The starting design is an antibody Fv set against a bacterial DUF1902 domain-containing protein. Its VH loops lie over a helical surface and a neighbouring loop and strand, while its VL loops meet strands and loops alongside.

Target: MEYVVTIAWDGEANVWTASSDDVKGLVLEAGSIDALMERVRHAVPELLTLNKQNTDDRTVLHFYIEKSERMYA

Starting design: VH: EVQLVQSGAEVKKPGASVKVSCKASGYNLLFARIHWVRQAPGQGLEWIGGIAPTLDFTFYRRKFQGRVTMTADTSTSTVYMELSSLRSEDTAVYYCARALFQEWRYWDYWGQGTLVTVSS VL: DVQVTQSPSSLSASVGDRVTITCRSSQSYSPSPGGVSISWYLHKPGKAPQLLIYEVSNRASGVPDRFSGSGSGTDFTLTISSLQPEDFATYYCQQSTGTRFTFGQGTKVEIK

Predicted starting complex, target first:
Amino acid sequence: MEYVVTIAWDGEANVWTASSDDVKGLVLEAGSIDALMERVRHAVPELLTLNKQNTDDRTVLHFYIEKSERMYA
Amino acid sequence: EVQLVQSGAEVKKPGASVKVSCKASGYNLLFARIHWVRQAPGQGLEWIGGIAPTLDFTFYRRKFQGRVTMTADTSTSTVYMELSSLRSEDTAVYYCARALFQEWRYWDYWGQGTLVTVSS
Amino acid sequence: DVQVTQSPSSLSASVGDRVTITCRSSQSYSPSPGGVSISWYLHKPGKAPQLLIYEVSNRASGVPDRFSGSGSGTDFTLTISSLQPEDFATYYCQQSTGTRFTFGQGTKVEIK
Repeated sequence: MEYVVTIAWDGEANVWTASSDDVKGLVLEAGSIDALMERVRHAVPELLTLNKQNTDDRTVLHFYIEKSERMYA
Repeated sequence: EVQLVQSGAEVKKPGASVKVSCKASGYNLLFARIHWVRQAPGQGLEWIGGIAPTLDFTFYRRKFQGRVTMTADTSTSTVYMELSSLRSEDTAVYYCARALFQEWRYWDYWGQGTLVTVSS
Repeated sequence: DVQVTQSPSSLSASVGDRVTITCRSSQSYSPSPGGVSISWYLHKPGKAPQLLIYEVSNRASGVPDRFSGSGSGTDFTLTISSLQPEDFATYYCQQSTGTRFTFGQGTKVEIK
């Protein structure tokens, strides 16, 4: 199974957020992308179990990272 | 029936800490997120933070970072919010509220509120 | 921290009136899990807040048909089509963004 996780910068809260349409209930935050991805890796197995979603040794997490910034001063 | 029952009113002095409990019944705490909100006299509602017990994950409003700690005891279906270094402006009614784990964007059930009074 | 603006701060109305309260979010509404969403709560003195509207326009269970929500972009409204005596309360909009939440300052509705 392949599950998509979107990571986006919340410029108002100054944190990275993770969310997913595929992993129900996944919403997490962290100060860095590396810390956030680590939290997601630990949380996803728990969530898939609670949601009774399929998981096996071929399960793949696809991370998509998005950040938008204004360029002018 | 889903219920959130909070601990009773507290009177504290400045500099002390308070720990408010929120006991859940009628649902499994592992399938919920618990948020804390307060209302000071004459003020609006203010979100403090929340806890997702299944993930052992807490998220605090920046204003409270370093003074608030939220914990959960799933064996007793109880969530706690501890606020330290109390000041007079922390006098408020504190509410807990539930979000379903998969529907985190809104809170469907609320506790009855706990008055915390901080006076010198 | 995110700002959410609510208008008016207070109003007086008669039973049977149509009442509209507005809320402006900091970011545009998105149906995606990490996006911005708006909910509305009712709060009476001495009682716990009560969910009225979630995800912009959905009425919570047990909420009378006279309450409705709408909006798009950054502008959202709560409408009470025919104000009843029990609708005296303060109304709050709430913005959710990721794991975080912000309330508007509230609108106190007083019955004439």

All structures and binding outcomes here are computed, not measured. Numbering runs sequentially along each chain; binder residues are labelled VH or VL, and unlabelled residues are the target's.

VH Phe31, Thr54, Leu55 and Phe101 together cover the target's helical Ala43, Leu47 and Leu50. VH Trp104 rests on Gly25 and Val27, and VH Phe57 on Leu28 and Arg39. VL Thr99 hydrogen-bonds to Glu29, which also forms a salt bridge with VL Arg100.

Provided VL T99M and R100I are present, the binder's hold is predicted to loosen greatly. Neither hydrophobic replacement can supply the original polar bonds to Glu29. The candidate has no reliable modelled placement, so an unpartnered carboxylate is only an inferred cause.

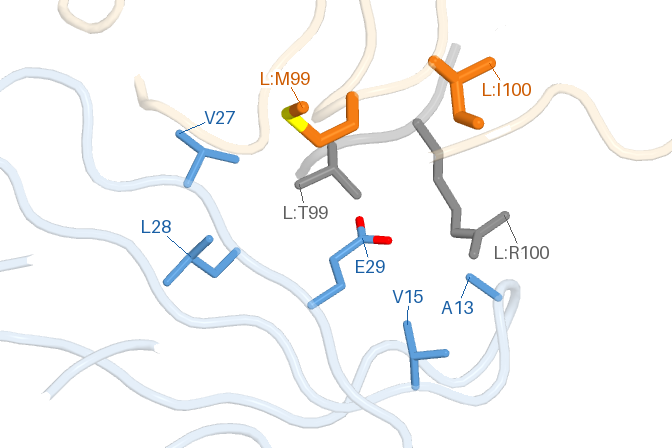
VL T99M and R100I near Ala13 and Glu29, with old side chains gray, new ones orange and target residues blue. The close-ups each come from a single predicted structure, whose polar contacts are dashed; the discussion ignores those that don't recur across predictions.

Predicted binding by the VH T54M candidate resembles that of the running best, still the starting design. Methionine reaches Leu47 as well as Leu50, but VL Ser26 loses its hydrogen bond to Glu12. The edit is not kept.

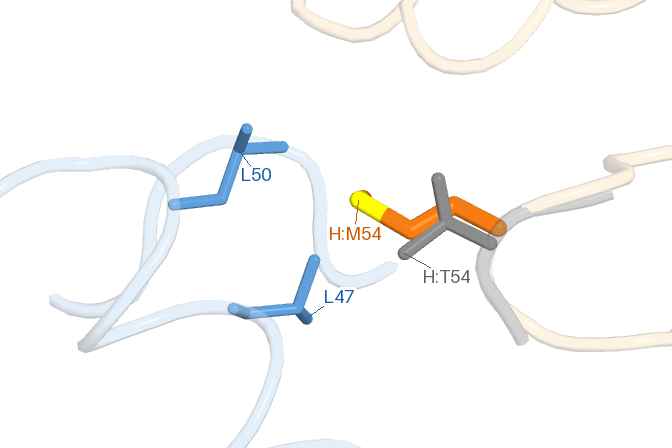
VH T54M beside Leu47 and Leu50.

After VH T54Y and W104L, the binder is expected to bind much tighter. Tyrosine spans Leu47 and Leu50, where threonine meets only Leu50, and leucine keeps tryptophan's contacts with Gly25 and Val27 using less bulk. VH Phe101 gains Leu50 and Asn51, VH Arg33 moves its hydrogen bond from the Gly25 backbone to that of Val27, and VL Gly34 loses one to Ser19. A closer fit against the helix may explain the gain, though neither edit can take sole credit. This candidate becomes the running best.

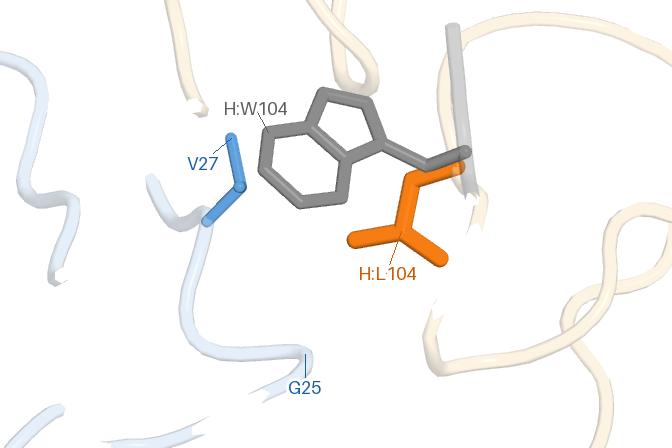
VH W104L beside Gly25 and Val27.

Computed binding strength for the VL P33Y candidate seems far lower than for the running best. Proline nestles against Ser20 and Asp21, its backbone hydrogen-bonded to Ser19. With tyrosine, the complex cannot be placed with confidence; a compact, rigid residue may suit this loop better.

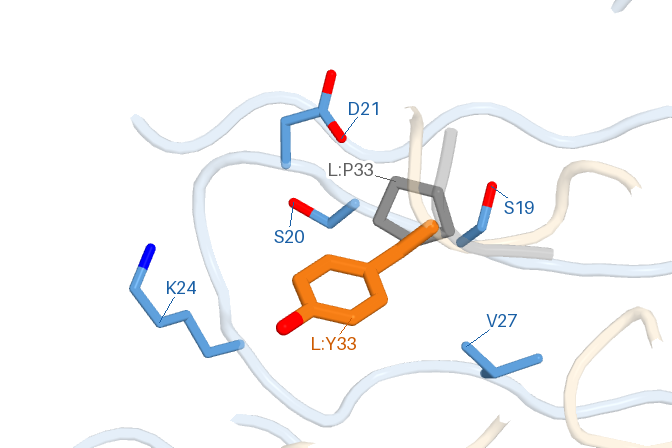
VL P33Y near Ser19, Ser20 and Asp21.

The predicted consequence of VH L55Q is weakened binding. Leucine sits against Ala43, whereas glutamine only grazes it and its neighbours. A polar amide is probably a poor match for this nonpolar patch.

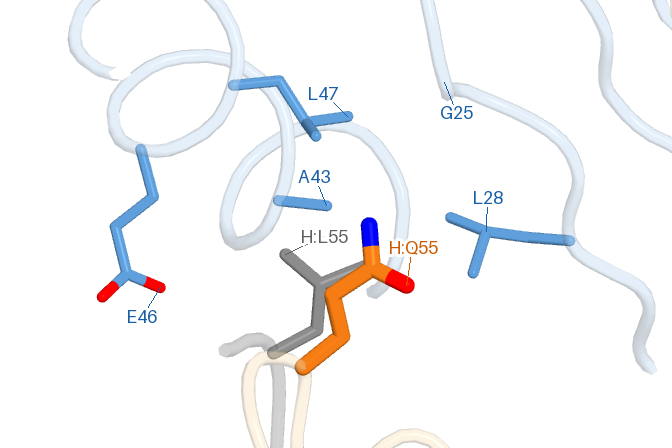
VH L55Q near Leu28, Ala43 and Leu47.

With VH F31M and VL G34E present, the modelled hold loosens sharply. Methionine largely gives up the ring's contact with Leu50, which VH Tyr54 also leaves. Where glycine only brushes the target, glutamate reaches Thr6 but brings its negative charge close to Asp21. Hydrogen bonds to Glu12 disappear too, although others form elsewhere. Repulsion and lost packing may both contribute.

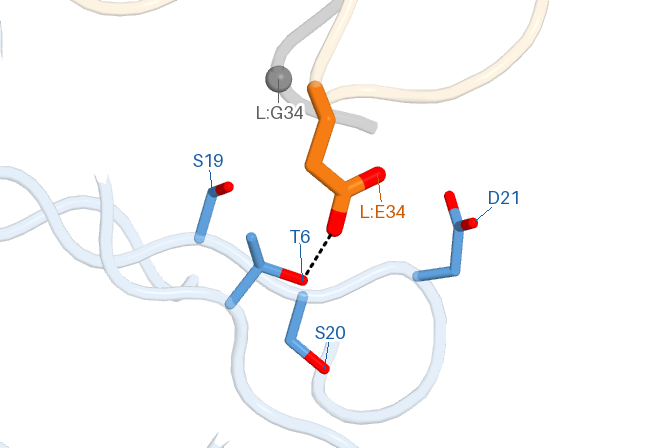
VL G34E near Thr6 and Asp21, with the old binder laid onto the new pose.

Binding by the VH Y54P and L104T candidate is predicted to resemble that of the running best. The smaller side chains keep Leu50 and Val27, respectively, but release Leu47 and Gly25, while VH Arg33 regains its bond to the Gly25 backbone. Neither position appears to need bulk, and the running best stands.

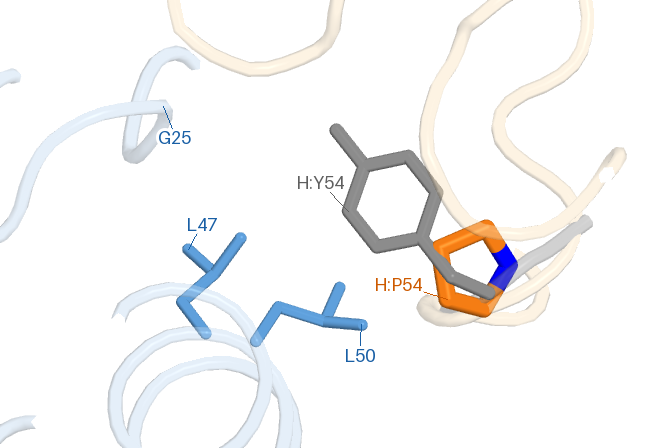
VH Y54P near Leu47 and Leu50.

After VL R100E, the binder is expected to bind far more loosely. Arginine lies against Ala13 and pairs with Glu29; glutamate would confront that acid with another. No dependable bound arrangement emerges, so the repulsion is inferred.

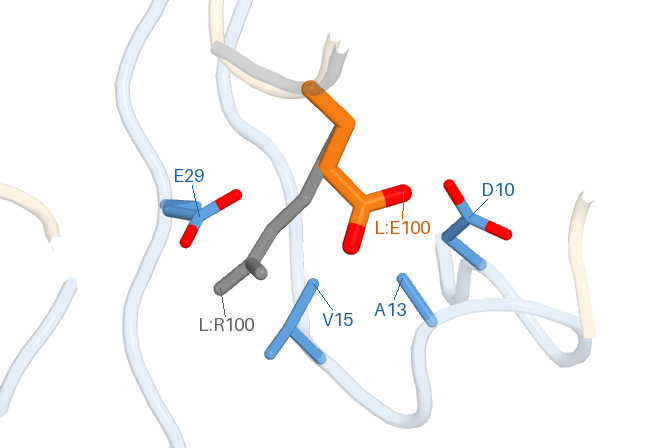
VL R100E near Asp10, Ala13 and Glu29, with the variant laid onto the earlier design's pose.

Modelled binding strength for the VL R100G candidate seems lower than for the running best. Glycine makes no lasting contact, and Glu29 loses both its salt bridge and its hydrogen bond from VL Thr99. Removing the charge costs less than reversing it, consistent with an electrostatic role.

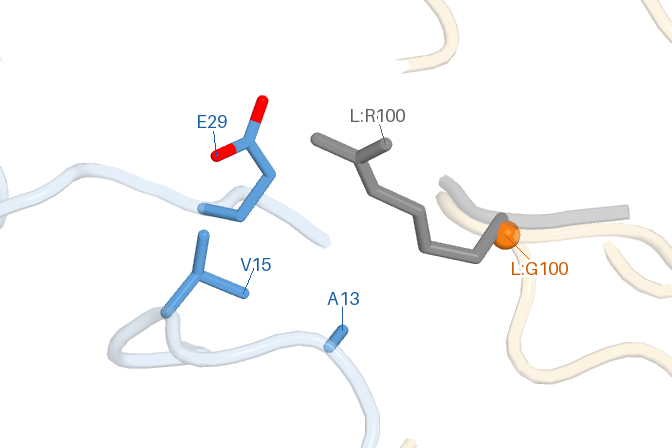
VL R100G near Ala13, Val15 and Glu29.

The computed consequence of VH F101Y is strengthened binding. The ring still lies on Leu47, Leu50 and Asn51, and the residue now hydrogen-bonds to Asn51 and the Leu50 backbone. The added hydroxyl plausibly satisfies polar groups at the edge of a hydrophobic patch. This edit joins the running best.

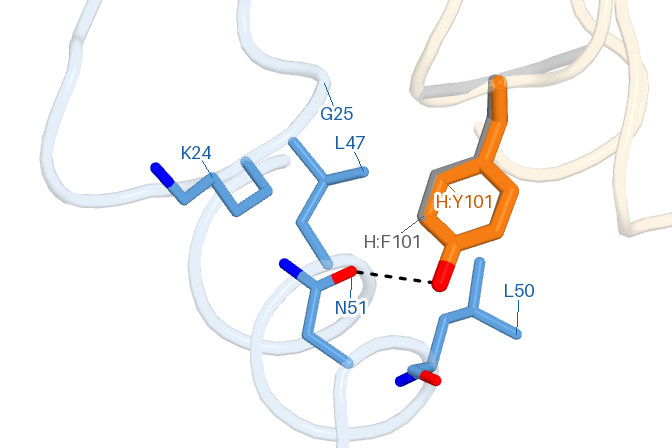
VH F101Y beside Leu47, Leu50 and Asn51.

Provided VH Y54L is present, the predicted hold stays about the same. Leucine rests on Glu46 in place of tyrosine's Leu47 and Leu50, apparently an even exchange. The running best is unchanged.

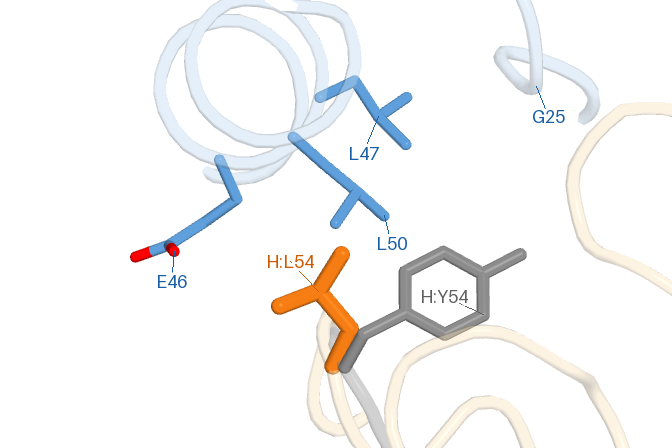
VH Y54L near Glu46, Leu47 and Leu50.

Predicted binding by the VL T99K candidate trails far behind that of the running best. Threonine fits against Val27, Leu28 and Glu29 and hydrogen-bonds to the last; lysine yields no trustworthy placement. Although its charge complements Glu29, it may be too long for this spot, as methionine may also be.

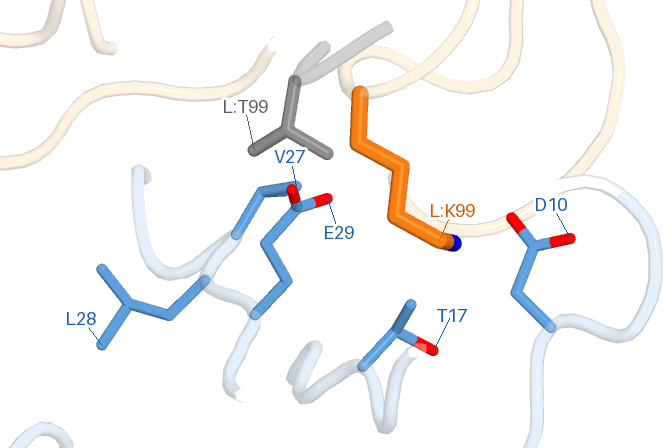
VL T99K near Val27, Leu28 and Glu29.

After VH Y54L and VL T97K, the binder is expected to bind tighter. Leucine again moves onto Glu46. Where threonine merely skims Val27, lysine reaches Asp10 and forms a salt bridge. VH Arg33, Leu55 and Phe57 gain contacts, while VL Ser26 and VL Gln27 let go of Glu12. Since VH Y54L alone changes little, the lysine probably supplies the gain. Both edits are carried forward.

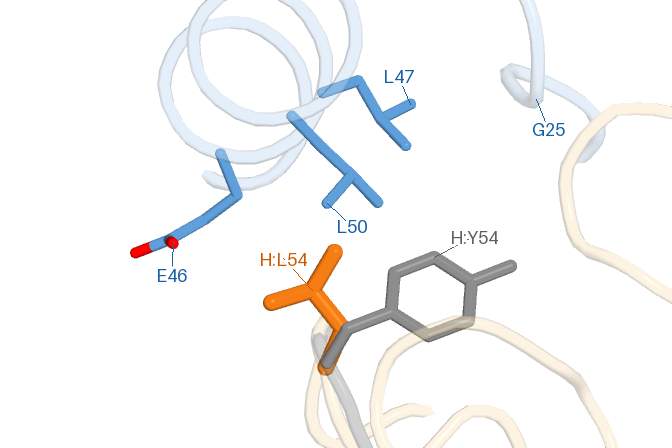
VH Y54L with Gly25, Glu46, Leu47 and Leu50.

Computed binding strength for the VH L55I and VL P33Y candidate seems lower than for the running best. Isoleucine keeps Ala43 but trades Leu47 for Glu46. Tyrosine replaces proline's packing against Asp21 with a backbone hydrogen bond and leans on Lys24. With further contacts gained elsewhere, the interface does not readily explain the loss, though VL P33Y also fares poorly alone.

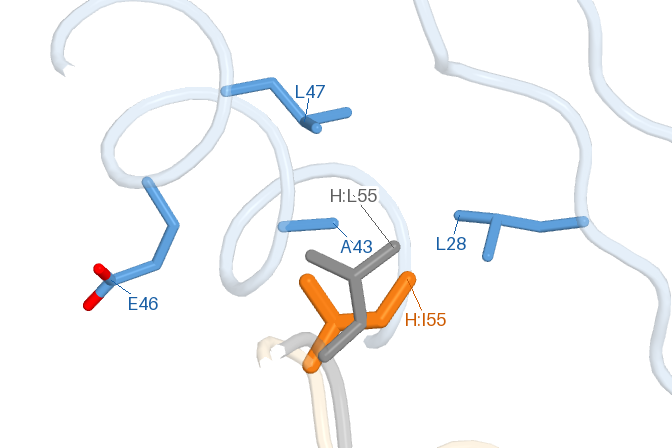
VH L55I near Ala43, Glu46 and Leu47.

The predicted consequence of VH F57L with VL R100K is weakened binding. Phenylalanine spans Leu28, Glu29 and Arg39; leucine keeps only Arg39, with VH Phe59 taking up the other two. VH Arg33 loses Gly25, and VH Leu55 loses Leu47. Lysine preserves the Ala13 contact and the Glu29 salt bridge, which points toward the missing ring without isolating it.

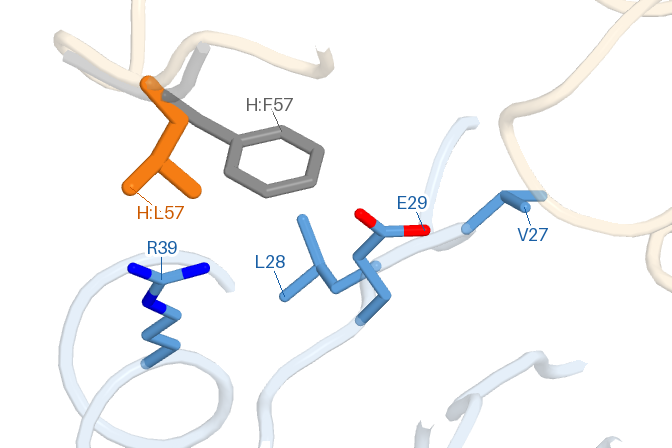
VH F57L near Leu28, Glu29 and Arg39.

With VH A32G and Y101V present, the modelled hold is about unchanged. VH position 32 has no persistent contact either way. Valine keeps Leu50 but surrenders Leu47 and Asn51, hydrogen bond included, while VH Leu54 picks up Leu50. The contacts leave unclear why this costs so little. Neither edit is kept.

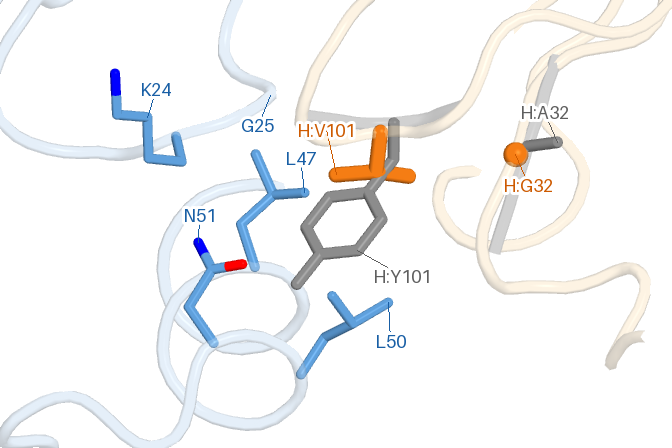
VH Y101V and A32G with Leu47, Leu50 and Asn51.

Binding by the VH F57L and VL R100Y candidate is predicted to trail that of the running best. Leucine again retains only Arg39, and tyrosine touches Ala13 without pairing with Glu29. The setback is similar with or without that salt bridge, which casts further suspicion on the shared VH edit.

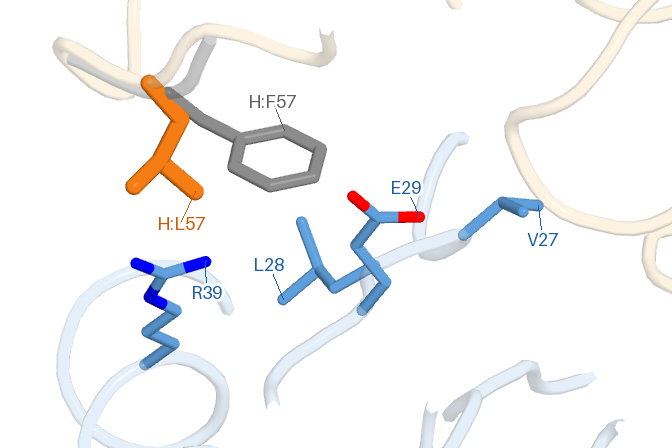
VH F57L with Val27, Leu28, Glu29 and Arg39.

After VH F57T and L104K, the binder is expected to bind much more loosely. Threonine keeps only Leu28 of the ring's partners, lysine scarcely meets the Gly25 and Val27 surface that leucine covers, and VH Gln102 leaves Lys24. Reduced packing and a charge beside a nonpolar surface may both be responsible.

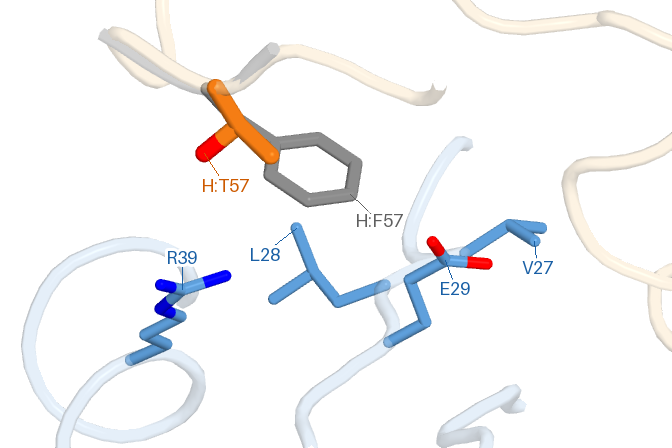
VH F57T near Leu28, Glu29 and Arg39.

The best design overall carries VH T54L, F101Y and W104L with VL T97K. Its predicted binding is far stronger than the start's, and its interface is modelled with confidence.

Final design: VH: EVQLVQSGAEVKKPGASVKVSCKASGYNLLFARIHWVRQAPGQGLEWIGGIAPLLDFTFYRRKFQGRVTMTADTSTSTVYMELSSLRSEDTAVYYCARALYQELRYWDYWGQGTLVTVSS VL: DVQVTQSPSSLSASVGDRVTITCRSSQSYSPSPGGVSISWYLHKPGKAPQLLIYEVSNRASGVPDRFSGSGSGTDFTLTISSLQPEDFATYYCQQSKGTRFTFGQGTKVEIK

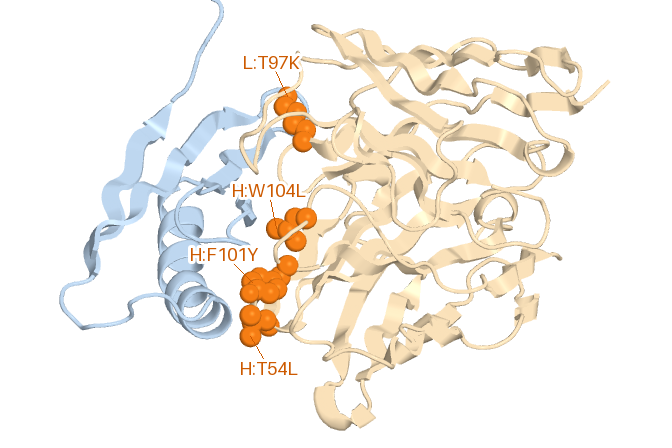
The whole final complex, with the target pale blue, the binder pale orange and side chains that differ from the start as orange spheres.

Against this target, the predictions favor positive charges facing the acidic strand residues: VL Lys97 at Asp10 and VL Arg100 at Glu29, supported by the small hydroxyl side chain of VL Thr99. Across the helix and adjacent strand they favor hydrophobic cover, with leucine at VH 55 and probably aromatic rings at VH 31 and 57. Tyrosine outperforms phenylalanine at VH 101, although valine is tolerated in one pairing. VH 104 appears to suit a modest, uncharged side chain, VL 33 does best as proline, and VH 54 accepts varied shapes.

They disfavor acids near Glu29 and possibly Asp21, long side chains at VL 99, tyrosine at VL 33, a polar amide at VH 55 and, less certainly, a charge at VH 104.